# Substitutions in a helical minibinder against a bacterial AAA_3 ATPase

A single tryptophan occurs in the target sequence, and it lies within the binding site, on a helix rich in alanine and leucine. The target is a bacterial ATPase associated with various cellular activities, of the AAA_3 family, and the binder is a 67-residue helical miniprotein. All structures and binding effects described here are computed predictions, not measurements.

Target sequence: MLERGEVTPCLSAPDLARLREALGLIRVTDQLIEYVVQVVRRTRTDDNVLVGAGPRATQSLLRASRAWAALAGRDFVSPDDVRAVALPVIEHRLLLRPESELEGMRASEVLDRILHEVPVPR

Starting binder: HSIISKLMKRARKLFKYVQKNFPDEAKKIFALVDSTDDEEEAEKVAKKFENPLVRQFFLILWKILNQ

Predicted structure:
Amino acid sequence: MLERGEVTPCLSAPDLARLREALGLIRVTDQLIEYVVQVVRRTRTDDNVLVGAGPRATQSLLRASRAWAALAGRDFVSPDDVRAVALPVIEHRLLLRPESELEGMRASEVLDRILHEVPVPR
Amino acid sequence: HSIISKLMKRARKLFKYVQKNFPDEAKKIFALVDSTDDEEEAEKVAKKFENPLVRQFFLILWKILNQ
Repeated sequence: MLERGEVTPCLSAPDLARLREALGLIRVTDQLIEYVVQVVRRTRTDDNVLVGAGPRATQSLLRASRAWAALAGRDFVSPDDVRAVALPVIEHRLLLRPESELEGMRASEVLDRILHEVPVPR
Repeated sequence: HSIISKLMKRARKLFKYVQKNFPDEAKKIFALVDSTDDEEEAEKVAKKFENPLVRQFFLILWKILNQ
């Protein structure tokens, strides 16, 4: 048992395991999972993208969305949570076509368009 | 009131602190967490943050998302 008053800046390994379990309880609807899948798939078919995000990006985006929702105090993921973490999760997984980059295209612009074009569940 | 609820409140306080005081860093932390696959590398990345609370938030986030 830790005494009160000690400086304990880090969470212990058991505490981290409990946080991971709590994240697993954050609800995500099947429709929102499908939205995430379609967003990731569209990065692979976009005309400006040479190499898009793979299936592991789907898992990463869902996990990050759960973390974002939990950090906001919710026990469910909303489409806004997905949008909040999409760029940091997806950007480094995209390779734009060189000609698109020369024209000034950015991964953020491609992703923003995809996020708005894929139908959002209500 | 479970112990899980108390742990989540602490993580939320760290997140709010980072968002308020280092807004550009908050989004970078999610990107760094996602792009860092190895715990040894994560420790090295964490050491580059000067603020110990930002470092702590990065390590917590990395561990809950990658382990």

In the starting model, binder F15 and F30 lie against that tryptophan, target W68. Binder L7, M8 and I64 meet target L19, while binder D34 reaches a polar group formed by target S60, H92 and R93. Each design is compared with the reference, the best sequence up to that point, which is initially the starting binder.

## Design 1: L7F

When L7F is introduced, the predicted complex with the target is weaker. In binder helix 1, L7 rests against target D15, R18 and L19. Phenylalanine keeps L19 but exchanges the others for T8 and L11, and the pose shifts. Binder I60 leaves target L11 and L16, and binder K63 loses its backbone hydrogen bond with target R20. The ring is probably too bulky for this position, so leucine stays.

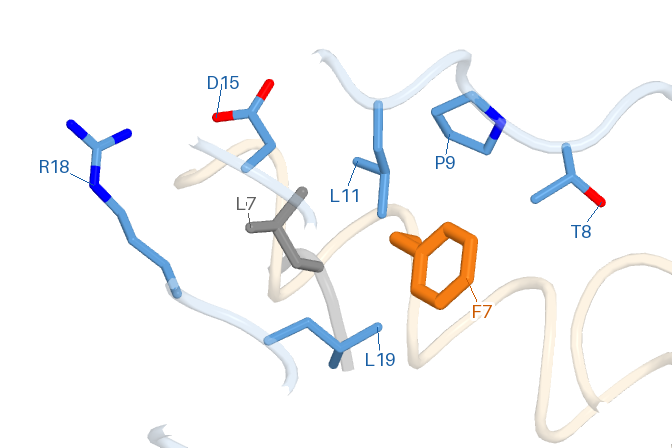
L7F near target L11, D15, R18 and L19, with the old side chain in gray, the new one in orange and target residues in blue. Dashes in these pictures mark polar contacts in a single prediction; a bond that most other predictions lack is treated as absent in the text.

## Design 2: R12K

R12K in the binder is expected to lower affinity for the target sharply. R12, also in helix 1, lies against target L71 and G73, where the tryptophan-bearing helix ends. With lysine, no reliable pose emerges. Both residues are positively charged, which suggests that the reach or the flat, hydrogen-bonding guanidinium group of arginine matters. Arginine is retained.

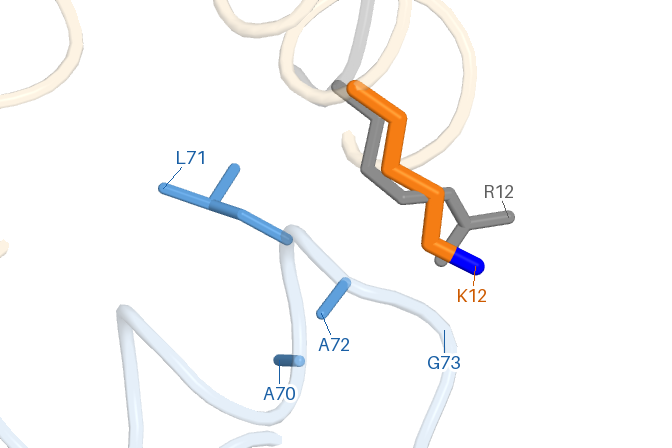
R12K beside target A70, L71 and G73.

## Design 3: K27E

On a first assessment, K27E is predicted to hurt binding. K27, in binder helix 2, only grazes target W68, A84 and P88. Glutamate settles against P88, while binder I60 loses contact with target L16. The charge reversal may be responsible, but these contacts offer no clear explanation. The reference is unchanged.

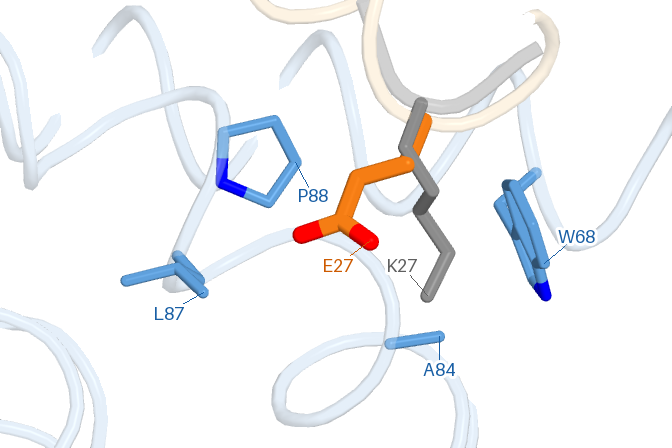
K27E near target W68, A84 and P88.

## Design 4: F30W

F30W is expected to improve binding greatly. From helix 2, F30 occupies a hydrophobic pocket formed by target A64, W68, V85 and P88. Tryptophan preserves these contacts and extends to A67 and L71, so the larger indole probably fills space that the phenyl ring leaves empty. This design becomes the reference.

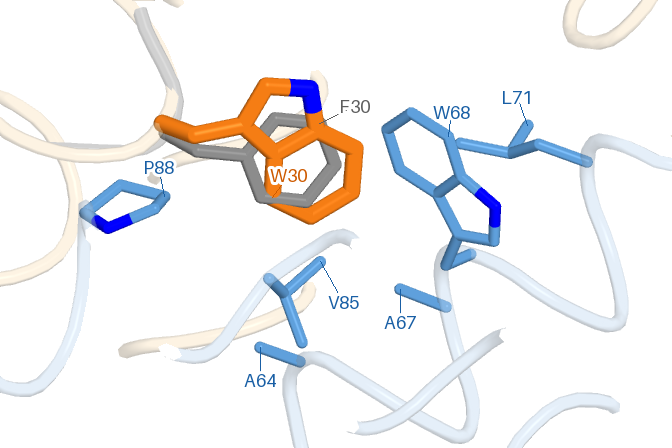
F30W among target A64, A67, W68, L71, V85 and P88.

## Design 5: D34T

Against the reference, the D34T variant roughly ties on predicted affinity. D34, in helix 2, hydrogen-bonds to target S60 and H92, forms a salt bridge with R93 and touches V89 and H92. Threonine gives up those polar interactions, instead resting on S60 and V89 and making a backbone hydrogen bond with R93. The new contacts may compensate, or the salt bridge may gain little over interactions with water. D34 remains.

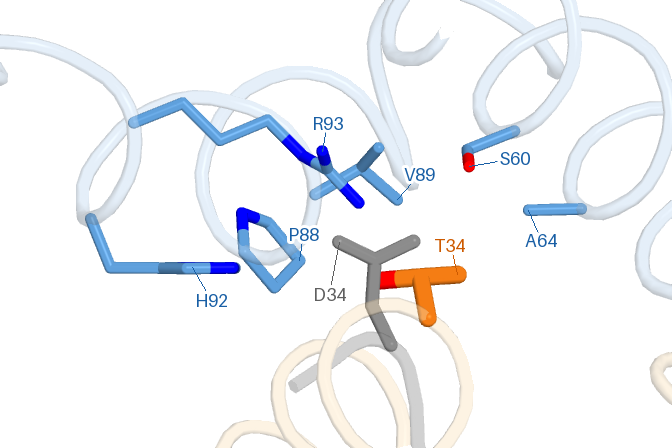
D34T near target S60, V89, H92 and R93.

## Design 6: F15L

F15L seems, in the model, to diminish affinity severely. F15, in helix 1, lies against target W68 and L71, whereas leucine reaches only L71. Binder W30 also loses target A67, and binder L7 and R12 lose target L19 and G73, respectively. New contacts from helix 2 to target R56, V89 and H92 do not offset this. Aromatic packing on W68 probably helps to seat the binder, and phenylalanine is kept.

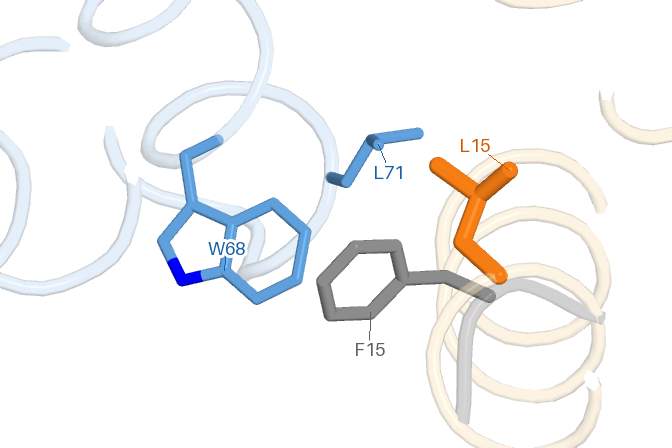
F15L beside target W68 and L71, with the old binder laid onto the new pose.

## Design 7: I64V

When I64V is introduced, the modelled complex is tighter. I64, in binder helix 4, meets target L19, R20 and L23, and valine reaches the same residues despite being one carbon smaller. Elsewhere, binder Q56 gains a hydrogen bond to target T8, and binder L65 leaves target A64. The smaller branched side chain may let the helix settle more comfortably, although the contacts do not establish this. F30W/I64V becomes the reference.

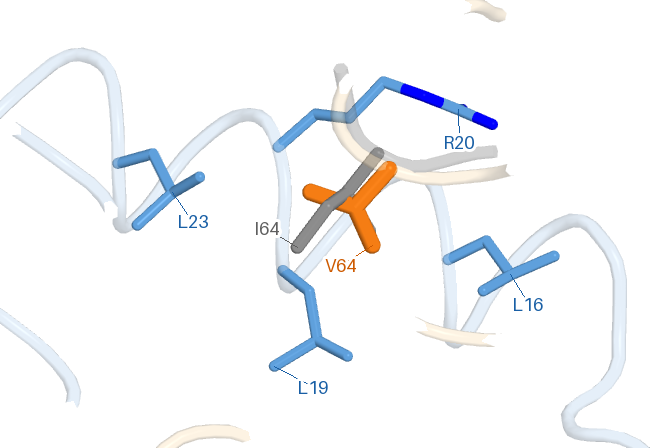
I64V against target L19, R20 and L23.

## Design 8: K6R

K6R in the binder is expected to leave affinity essentially intact. Neither lysine nor arginine makes a stable target contact from this helix 1 position, and the charge is conserved. Binder K13 and P52 lose target L2 and V7, and the bond from binder Q56 to target T8 disappears, at no evident cost. K6 stays.

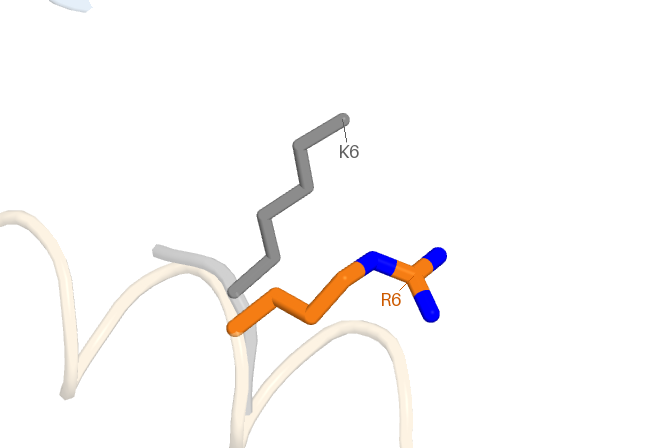
K6R, with no target residue close enough to be drawn.

## Design 9: A31T

An initial reading of the prediction finds A31T about neutral for binding. Alanine and threonine both rest on target P88 from helix 2, so there appears to be room for a small branched side chain. Binder L65 gains target A67, while binder K13 and L53 lose target L2. The substitution is not adopted.

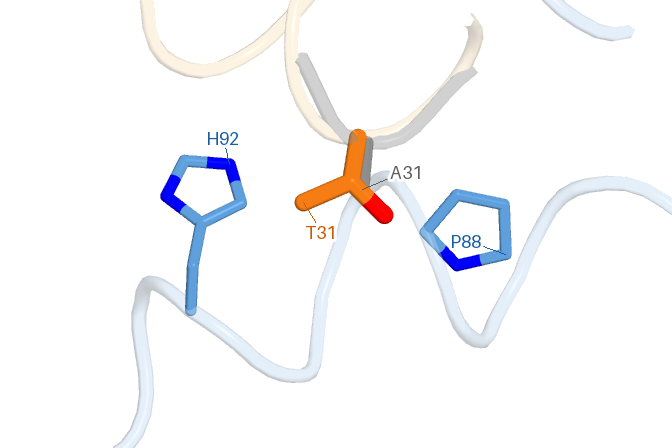
A31T near target P88 and H92.

## Design 10: S35T

S35T is expected to leave binding much as it is. Serine and threonine each touch target H92 from helix 2, and the added methyl group finds no new partner. Binder L65 again gains target A67 without apparent benefit. The reference keeps serine.

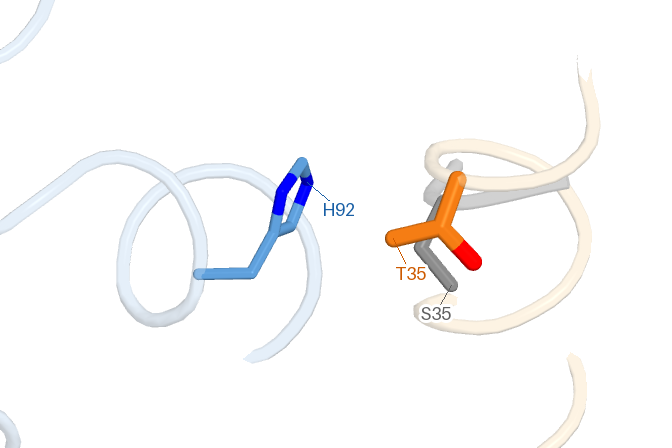
S35T beside target H92.

## Design 11: L14D

Compared with the reference, the L14D variant is about level on computed affinity. L14, in helix 1, touches target L2, whereas the charged aspartate has no lasting target contact. Binder K13 and L53 also lose L2, and binder P52 loses target V7. Packing on the target's N-terminal segment therefore appears to contribute little. Leucine is retained.

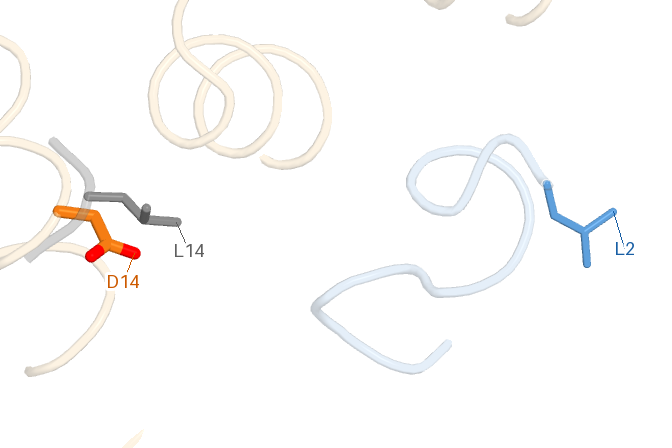
L14D near target L2.

## Design 12: A31S

A31S seems to leave predicted affinity intact. Serine sits against target P88, as alanine and threonine do. This helix 2 position apparently accepts small side chains with or without a hydroxyl group, and alanine remains.

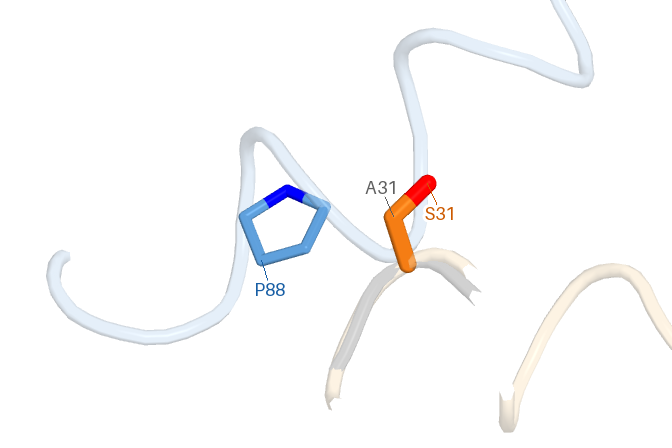
A31S beside target P88.

## Design 13: I4V

When I4V is introduced, the predicted complex is scarcely different. In the reference, I4 lies against target R18 near the start of helix 1, and valine maintains that contact, suggesting that the extra carbon is dispensable. Binder P52 and Q56 lose their contacts with target V7 and T8. Isoleucine stays.

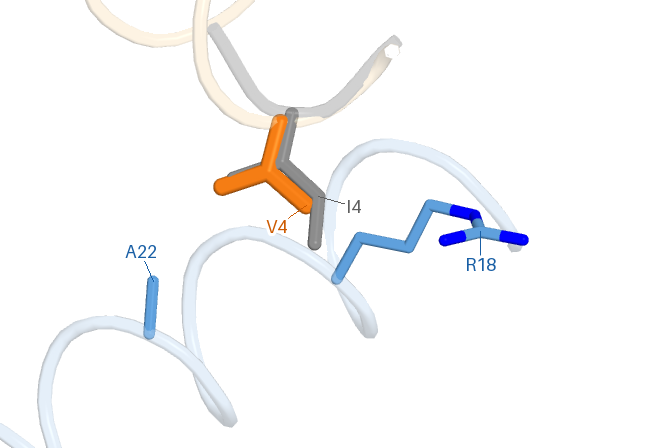
I4V near target R18 and A22.

## Design 14: Q19E

Q19E in the binder is expected to have little effect on affinity. Glutamine and glutamate both merely brush target W68 from helix 1, so the new charge probably remains exposed to water. The hydrogen bond between binder Q56 and target T8 is again lost. The substitution is not carried forward.

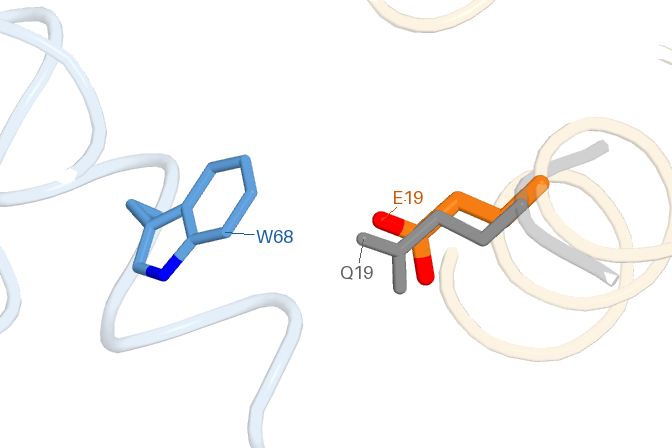
Q19E near target W68.

## Design 15: W30Y

At first assessment, W30Y is predicted to hurt binding badly. Binder W30 fills the pocket lined by target A64, A67, W68, L71, V85 and P88, but tyrosine yields no trustworthy pose. Because phenylalanine does support a pose here, smaller size alone is an unlikely cause. More plausibly, the tyrosine hydroxyl fits poorly among these nonpolar side chains. Tryptophan is kept.

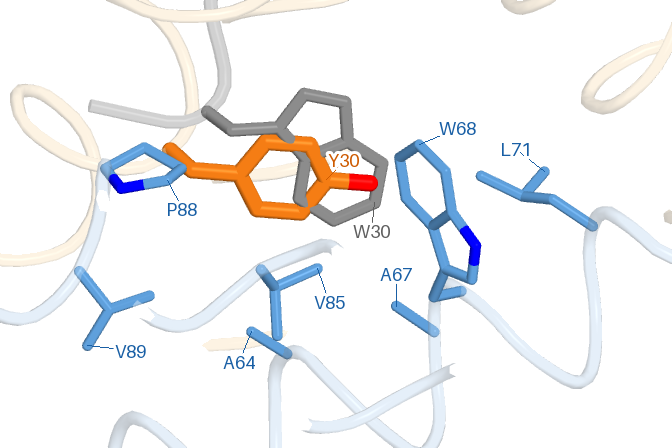
W30Y among target A64, A67, W68, L71, V85 and P88.

## Design 16: Q56T

Q56T is expected to leave binding about the same. Q56, in helix 4, hydrogen-bonds to target T8, while the shorter threonine makes no persistent target contact. Binder P52 also loses target V7. The hydrogen bond thus appears dispensable, and is unlikely to explain the predicted gain from I64V. The reference stands.

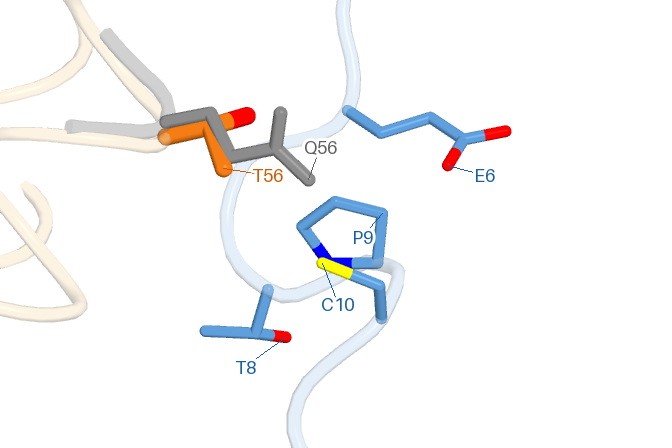
Q56T near target E6, T8, P9 and C10.

## The resulting binder

The best design overall is F30W/I64V. It has a confidently modelled interface and is predicted to bind far better than the starting sequence.

Final binder: HSIISKLMKRARKLFKYVQKNFPDEAKKIWALVDSTDDEEEAEKVAKKFENPLVRQFFLILWKVLNQ

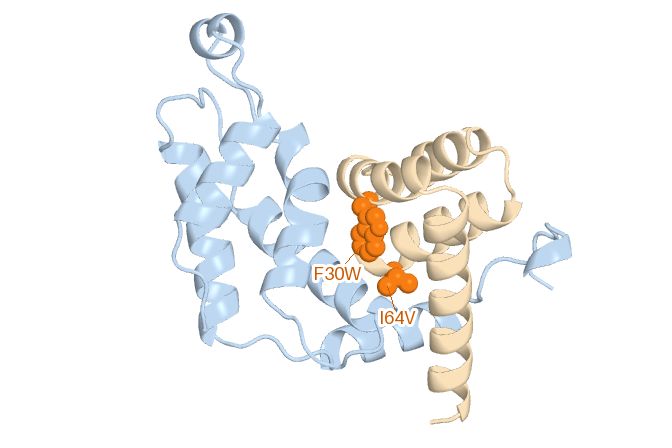
The final complex, with the target in pale blue, the binder in pale orange and the side chains changed by F30W/I64V as orange spheres.

## What the target asks of a binder

The predictions favor an interface centered on target W68 and L71. Binder position 30 does best with tryptophan, which fills the adjacent hydrophobic pocket, and position 15 with phenylalanine, which lies against both residues. At position 12, arginine is favored for the end of that target helix, where it hydrogen-bonds to the A70 backbone in the final model. Around target L19, moderate aliphatic side chains are preferred: leucine at binder position 7 and valine at 64.

The substitutions to avoid, on these predictions, are above all W30Y, F15L and R12K, followed by L7F and K27E. Binder positions 4, 6, 14, 19, 31, 34, 35 and 56 tolerate the replacements tested, even where a salt bridge or hydrogen bond is lost. The models thus favor a close nonpolar fit, supported by R12, over the polar contacts made by D34 and Q56.